Biochemist: The target is an HTH MarR-type domain-containing protein from Mycobacteriaceae: MTPSPDDFAGILRALQDLRIGFEIVTERVAKASRLNPRDLSVLDVLHAHGPATPTAIADKTGITPTTLAAILTRLERDGRVNRYRNPHDARSSLLAITEDTVRELTQLYDDLNNDLIRTFAALTAPERATITGFLHDLVTTIHRTPPSGPTPEDAAKQALPEEISGSAPISAEAVAGER

The starting binder is a 126-residue nanobody: QVQLQESGGGLVQAGGSLRLSCAASERTDDIATMGWFRQGPGKEREFAAAIYWGNGITYYADSVKGRFTISRDNDKNTVYLQMNSLKPDDTAVYYCAAIEFAWYSPRNLGYLVDYWGQGTQVTVSS

Computed backbone of the complex, before any changes:
């Protein structure tokens, strides 16, 4: 049985709106903390996973090693991360988010996260379970599907001068359609 | 499945100190945060302190900041809560908590807790 097109349109529009909403929040937090969105991505990885090597950060963020090196240098200079010798491998270093940065980001996200929790609490337990399952399935689907646009690493490799006129990687358009 | 066991509660006079311990039966790579919540008589369970396991960054409720210190021992899979300058209002059942998700919101950590301990009673007499 084939569902009608209207059955999917609501979900697809909601996914697009959610992606745009996350972008707006990211831009707001970046401006308030004097960071850019990629800086926030690196810091989020270090907060979630603890101290990590540059290789691990690159793997989790999708940022190229060259771009990441510049980001880490800036973050270290600005007191956002500290660099330590890796106790398990003296030839590598570990990056860790600083306590002051965690406290600043916590303050910036706190009201939004509190409002999100209120939104979740307004649902029933079965409704939350259904949504969690759907989101899990969606993430699994995205992970099985190759990226539609160039990654930062792919863009660096492809160096196509005649195609640099504004065709940035647009993951949201590849997933949710028109913005 | 992580099981959490608290110890160190008891009766203490105001101004005194106690140290709570919480041992995890095993440490999984998924645990991002451990901490303590407390529930006083006739009150809702409230956040007291948490420590981010990876980098040791700590969070405290305003009501305990400066008096309580949370710490960890990775080798023993144990988190500690050093409670100094105790007040009668600190009387509560203290629950150890473990959270598989790192989140920028100490106020909402209770909604994120994946594993709770059984609780240990702390009583502060005047």

Where do they meet?

Structural biologist: All structures and binding changes here are computed predictions, unconfirmed by measurement. Numbering runs sequentially along each chain, without an antibody scheme.

The site is mostly helical. The binder's CDR2 loop lies against target His47, Ala48, Gly50, Glu99, Val102 and Arg103. In CDR3, binder Tyr104 hydrogen-bonds to target Asp44 and nestles among His47, Leu105, Thr106 and Tyr109. Other CDR3 residues reach target Asp110, Asn113 and Ile117.

Biochemist: Does the binder swap Gly54→Ile raise, lower or preserve binding?

Structural biologist: This CDR2 glycine only grazes target Gly50 and Pro51. The swap lowers predicted binding, so the starting design remains our baseline. The variant has no reliable placement on the target. A branched side chain may crowd the target loop, or CDR2 may need glycine's backbone freedom.

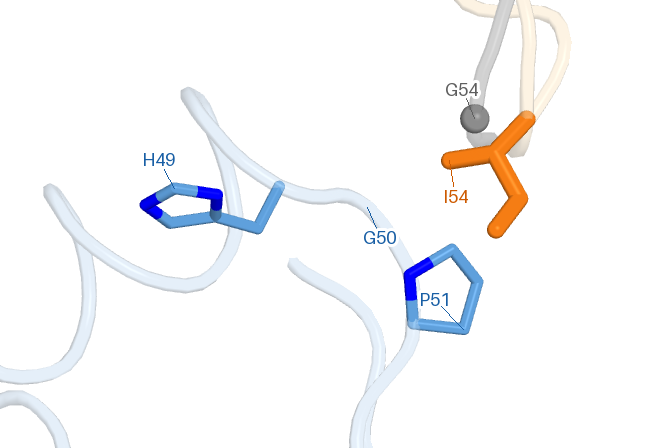
Gly54→Ile overlaid on the earlier pose, with the old residue gray, the new one orange, and target His49, Gly50 and Pro51 blue. In every panel, a dashed line is a polar contact in that particular model; the text goes by what most predictions agree on, which may be fewer bonds.

Biochemist: Briefly, what do Tyr59→Phe and Phe101→Leu together do to binding?

Structural biologist: Binder Tyr59, in CDR2, rests on target Val102, while binder Phe101, in CDR3, has no lasting contact. The pair improves predicted binding and becomes the baseline.

Phe59 touches target Val102 and Arg103, and binder Leu101 stays unengaged. Binder Tyr52 and Arg107 gain target Val102 and Asn114, respectively. Target His47 gains a hydrogen bond from binder Asn55 but loses touch with binder Ala102. Dropping the hydroxyl may suit the nonpolar valine surface, but neither swap can be credited alone.

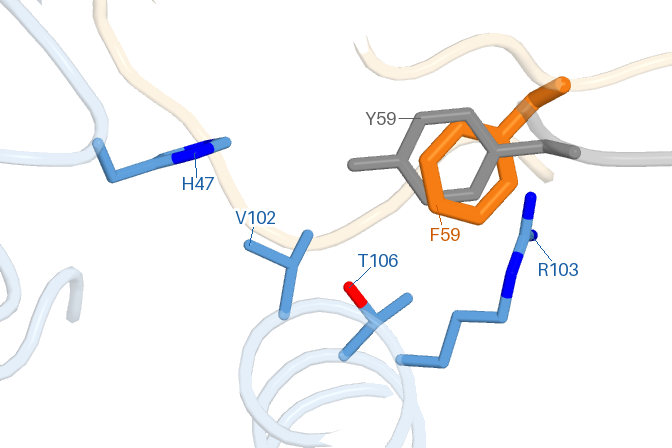
Tyr59→Phe beside target His47, Val102, Arg103 and Thr106.

Biochemist: In the model, does Glu100→Gln tighten or loosen the complex?

Structural biologist: This CDR3 glutamate has no regular partner on the target. The modelled complex is about as tight as before, and the baseline stays. Glutamine finds no partner either, suggesting that the charge here matters little.

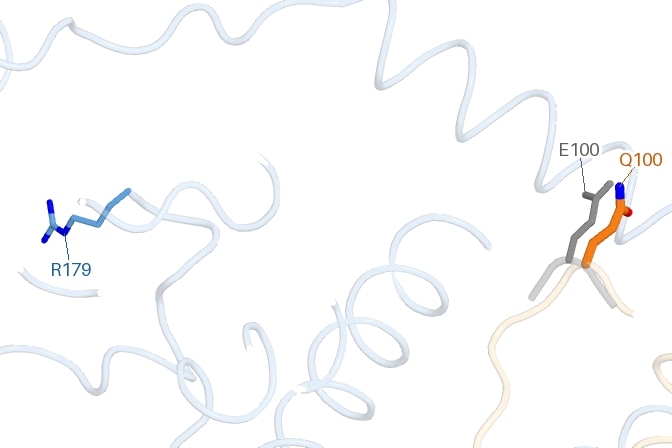
Glu100→Gln with target Arg179.

Biochemist: Is the interaction likely to be reinforced by Asn55→Phe?

Structural biologist: Binder Asn55, in CDR2, hydrogen-bonds to target His47 and leans on Ile97. The interaction is predicted to be severely undermined, so asparagine stays. No dependable pose emerges. Phenylalanine's side chain cannot make that hydrogen bond, and its ring may be too bulky for the space.

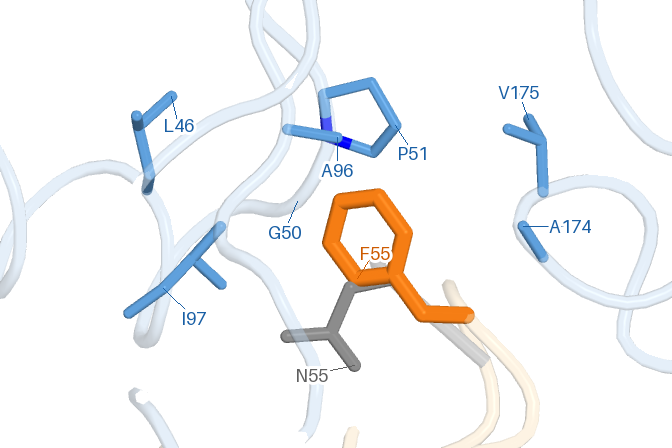
Asn55→Phe near target Leu46, Gly50, Pro51 and Ile97.

Biochemist: Is it true that Arg107→Glu would leave binding unaffected?

Structural biologist: This CDR3 arginine forms a salt bridge with target Asp110 and touches Asn114. Predicted binding drops with the swap, and the baseline holds.

Glutamate keeps no steady contact, and the binder shifts. Its Trp103 leaves target Asn113 for Asp44 and His47, and its Tyr52 hydrogen-bonds to target Thr106, while its Phe59 and Ala102 lose target Val102 and Ala48. The likely cause is an attractive charge pair turning into two acids that repel.

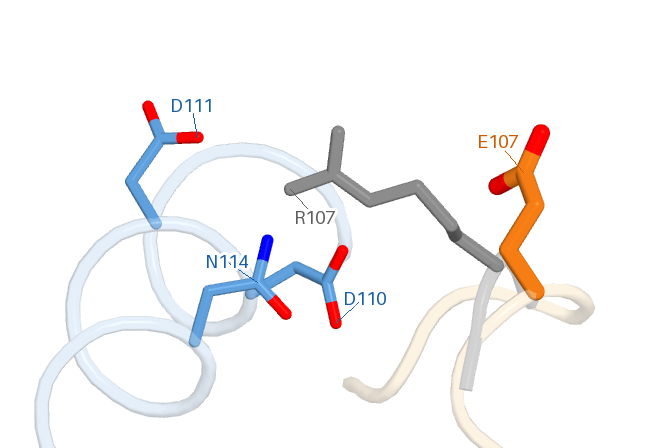
Arg107→Glu with target Asp110, Asp111 and Asn114.

Biochemist: What's the verdict on Tyr52→Ser?

Structural biologist: This CDR2 tyrosine lies against target His47 and Val102. The verdict is unfavorable, with weaker predicted binding, so tyrosine stays. Serine scarcely reaches His47. Binder Phe59 and Arg107 also lose target Arg103 and Asn114, though binder Asn108 gains a hydrogen bond to the latter. Serine is probably too small to cover the surface that the ring buries.

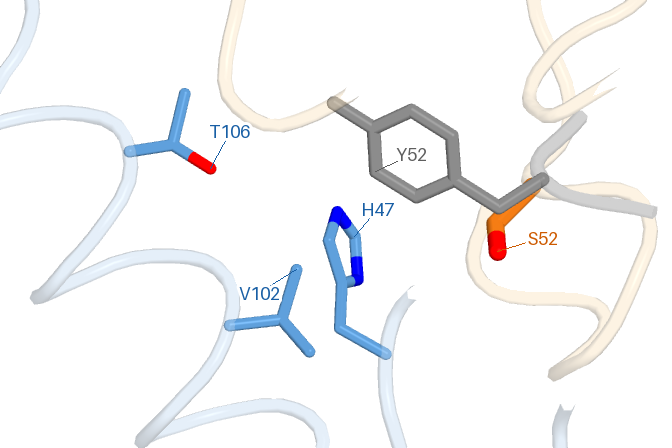
Tyr52→Ser beside target His47, Val102 and Thr106.

Biochemist: Does Asp30→Glu raise, lower or preserve binding?

Structural biologist: Binder Asp30 sits in CDR1 without a persistent target contact. The swap preserves predicted binding and is not carried forward. Glutamate is equally unengaged, although binder Asn108 hydrogen-bonds to target Asn114. Lengthening an acid outside the contact surface seems to matter little.

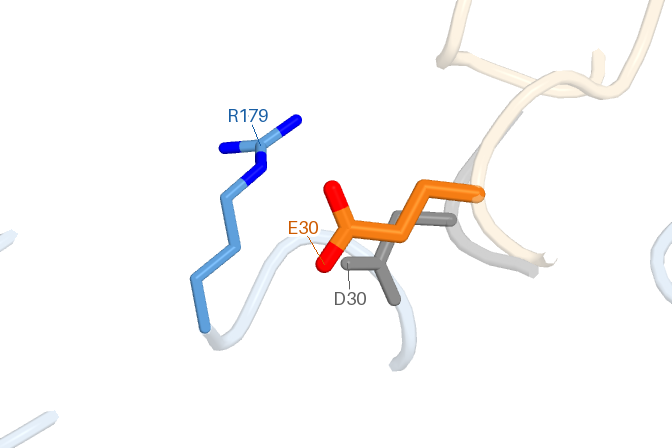
Asp30→Glu with target Arg179.

Biochemist: Briefly, Leu101→Ile and binding?

Structural biologist: This CDR3 leucine has no stable hold on the target. There is essentially no predicted effect, so the baseline keeps leucine. Isoleucine gains no hold either, and moving the branch point presumably changes little that the target meets.

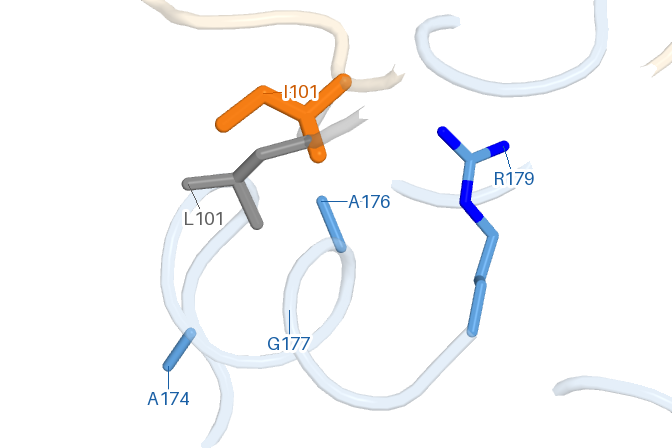
Leu101→Ile with target Ala174, Ala176, Gly177 and Arg179.

Biochemist: Does Arg107→Lys tighten or loosen the modelled complex?

Structural biologist: The arginine, again, pairs with target Asp110 and touches Asn114. Computed binding is about unchanged, and arginine stays. Lysine keeps the salt bridge but loses the Asn114 contact. Set beside the glutamate design, this suggests that positive charge matters more here than arginine's particular shape.

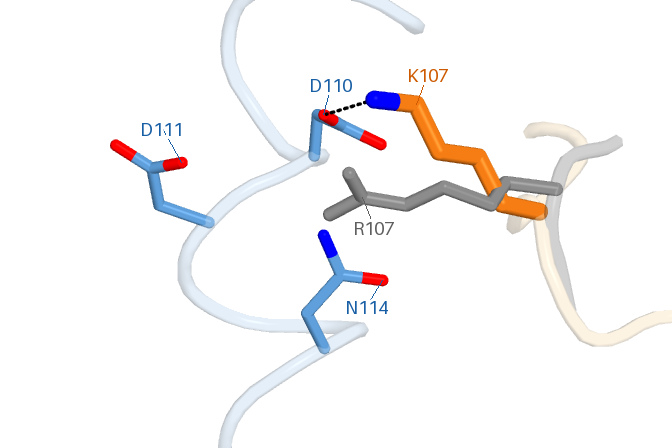
Arg107→Lys with target Asp110, Asp111 and Asn114.

Biochemist: Is Ile57→Val likely to reinforce the interaction?

Structural biologist: Binder Ile57, in CDR2, sits against target Glu99 and Val102. Yes, the prediction is a stronger interaction, and this design becomes the baseline. Valine keeps both contacts and adds target Arg103. Binder Asn108 gains a hydrogen bond to target Asn114, while binder Phe59 loses target Val102. A branched side chain one carbon smaller may let the loop settle closer to the helix.

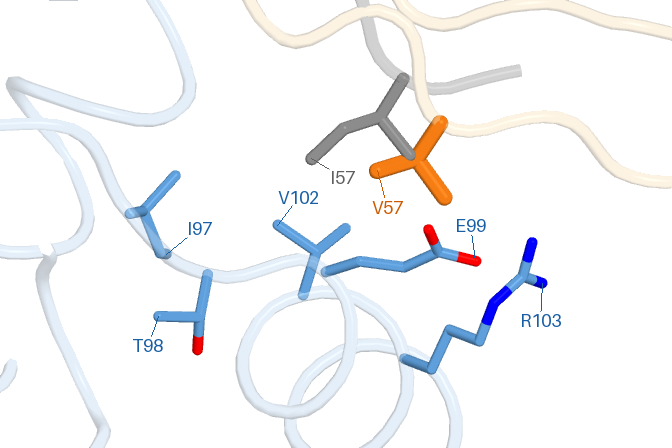
Ile57→Val beside target Glu99, Val102 and Arg103.

Biochemist: Would Ala102→Lys leave binding unaffected?

Structural biologist: Binder Ala102, in CDR3, tucks against target Ala48. No, predicted binding drops sharply, so alanine stays. The variant cannot be placed with confidence. A spot that suits a methyl group plausibly lacks room for a long, charged chain.

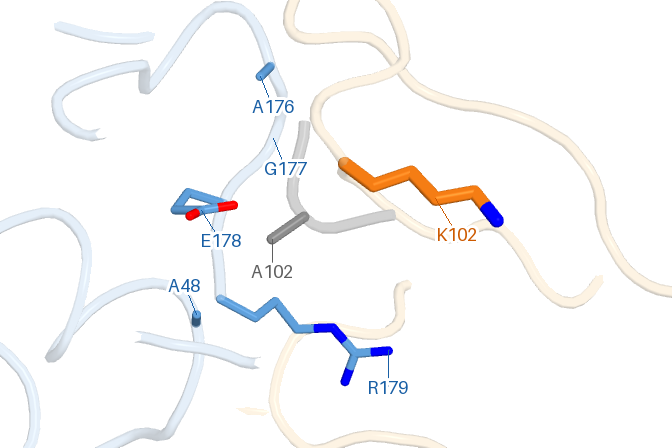
Ala102→Lys overlaid on the earlier pose, near target Ala48 and Ala176 through Arg179.

Biochemist: What's the verdict on Ser105→Arg?

Structural biologist: This CDR3 serine hydrogen-bonds to target Asp110 and touches Asn113. The swap is strongly unfavorable, with far weaker predicted binding, and the baseline stands. There is no trustworthy pose to inspect. A nearby acid might seem to invite arginine, but its long side chain may be unable to fit while keeping its charge paired or in water.

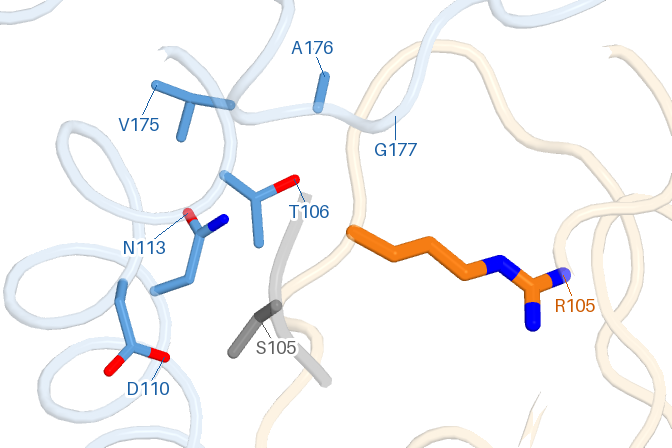
Ser105→Arg overlaid on the earlier pose, near target Thr106, Asp110 and Asn113.

Biochemist: Does Asp29→Gln raise, lower or preserve binding?

Structural biologist: This CDR1 aspartate makes no sustained contact with the target. Computed binding is preserved, and the baseline is unchanged. Glutamine makes none either, which fits this part of CDR1 lying outside the interface.

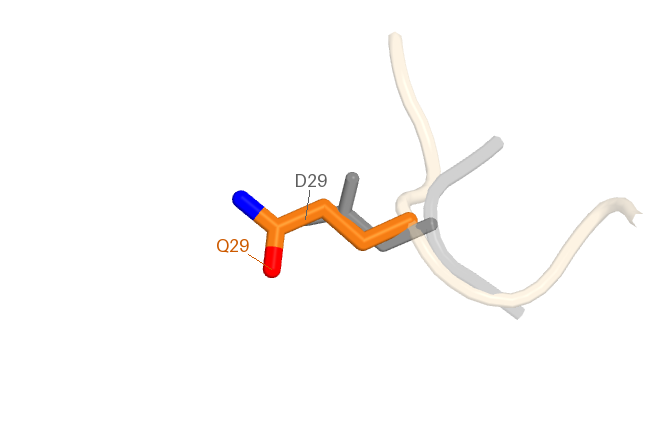
Asp29→Gln, with no target residue close enough to draw.

Biochemist: Briefly, what does Tyr104→Trp do to binding?

Structural biologist: This CDR3 tyrosine sits among target His47, Leu105, Thr106 and Tyr109, hydrogen-bonding to Asp44 and, through its backbone, to Asn113. The swap has no clear predicted effect, so tyrosine stays.

Tryptophan keeps the same packing partners and the Asp44 bond, adds target Val102, and moves the backbone bond to Thr106. The pocket apparently accepts either aromatic hydrogen-bond donor, and extra contact need not bring a gain.

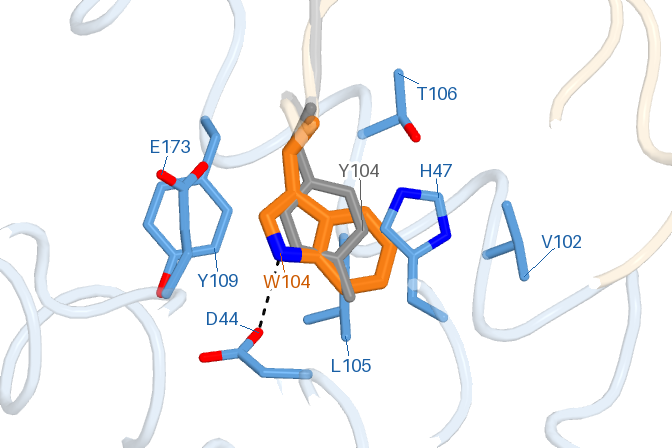
Tyr104→Trp among target Asp44, His47, Val102, Leu105, Thr106 and Tyr109.

Biochemist: In the model, does Asn55→His tighten or loosen the complex?

Structural biologist: In the current baseline, this asparagine hydrogen-bonds to target His47. The swap tightens the modelled complex and is carried forward. Histidine keeps that bond while fitting against target His47, Ile97 and Val102.

Binder Phe59 takes over from Tyr52 on target Val102, binder Val57 loses target Arg103, and binder Tyr104 moves its backbone bond from target Asn113 to Thr106. Unlike phenylalanine, histidine offers a compact, polar ring, which probably adds packing without sacrificing the hydrogen bond.

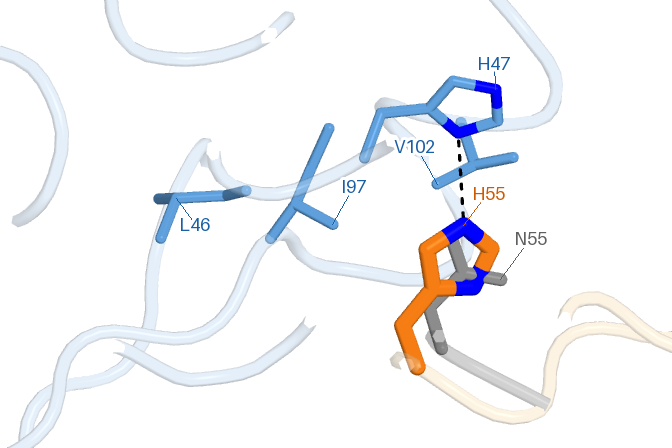
Asn55→His beside target Leu46, His47, Ile97 and Val102.

Biochemist: Is the interaction likely to be reinforced by Ser105→Leu?

Structural biologist: The serine still hydrogen-bonds to target Asp110 and touches Asn113. Yes, it is predicted to be reinforced, and this design becomes the baseline.

Leucine gives up both contacts and only brushes target Thr106. Binder Trp103 leaves target Asn113, meets Asp44 and makes a backbone hydrogen bond to His47. Binder Tyr52 regains target Val102, while binder Phe59 loses both it and Thr106. Leucine's own contacts don't explain the gain. An uncharged, nonpolar residue may let CDR3 resettle in a way arginine cannot.

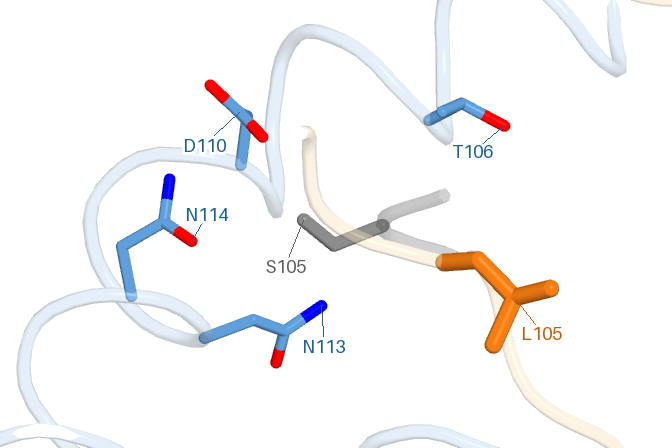
Ser105→Leu near target Thr106, Asp110, Asn113 and Asn114.

Biochemist: Is it true that His55→Tyr would leave binding unaffected?

Structural biologist: Binder His55 hydrogen-bonds to target His47 and lies against it, Ile97 and Val102. No, predicted binding falls steeply, so histidine stays.

Tyrosine hydrogen-bonds to the backbone of target Leu46 and His47 and touches His47, Gly50 and Ile97, but loses Val102. Binder Val57 and Phe59 regain target Arg103 and Thr106. These contacts don't explain so large a fall, though the phenylalanine design also suggests that a six-membered ring fits poorly here.

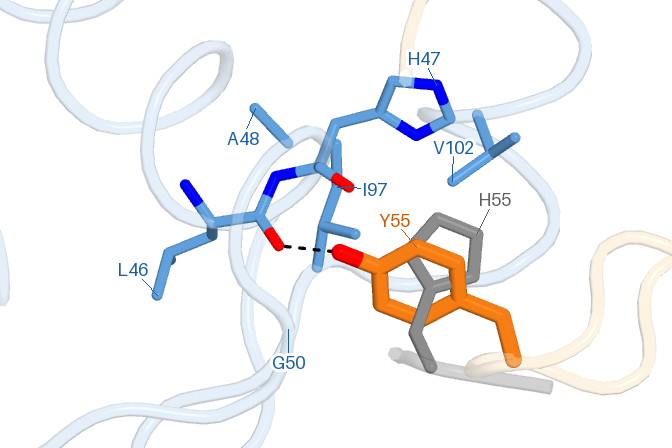
His55→Tyr beside target Leu46, His47, Gly50, Ile97 and Val102.

Biochemist: Which design is best overall?

Structural biologist: The one carrying Asn55→His, Ile57→Val, Tyr59→Phe, Phe101→Leu and Ser105→Leu. It is predicted to bind far better than the start, with a confidently modelled interface. Its sequence is: QVQLQESGGGLVQAGGSLRLSCAASERTDDIATMGWFRQGPGKEREFAAAIYWGHGVTFYADSVKGRFTISRDNDKNTVYLQMNSLKPDDTAVYYCAAIELAWYLPRNLGYLVDYWGQGTQVTVSS

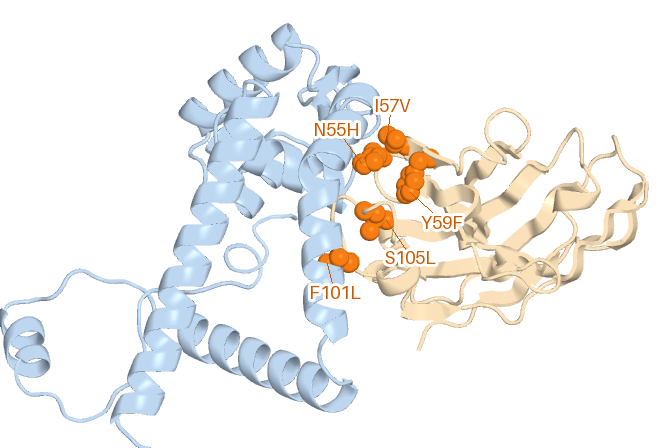
The whole final complex, with the target pale blue, the binder pale orange and the side chains that differ from the start as orange spheres.

Biochemist: So what does this target want from a binder?

Structural biologist: In CDR2, the predictions favor a close fit over target His47, Ile97, Glu99 and Val102. That means a large ring at binder position 52, a compact hydrogen-bonding ring at 55 and a small branched residue at 57, with the backbone of binder Thr58 bonding to target Arg103.

In CDR3, they favor a small residue at binder position 102 against target Ala48, and tyrosine or tryptophan at 104 to bond with target Asp44. Binder Trp103 meets target Asp44, His47 and Tyr109, binder Pro106 meets target Asn113, and binder Tyr111 and Leu112 cover target Ile117, though no swap tests these. Leucine is favored at binder position 105, perhaps indirectly. So is a positive charge at 107, although in the final model that arginine holds target Asp110 through a backbone hydrogen bond instead of a salt bridge.

On the binder, the predictions argue against serine at 52, isoleucine at 54 and an acid at 107, and most strongly against phenylalanine or tyrosine at 55 and long, positive side chains at 102 or 105. Modest swaps at 29, 30, 100 and 101, which lack steady target contacts, are expected to change little on their own.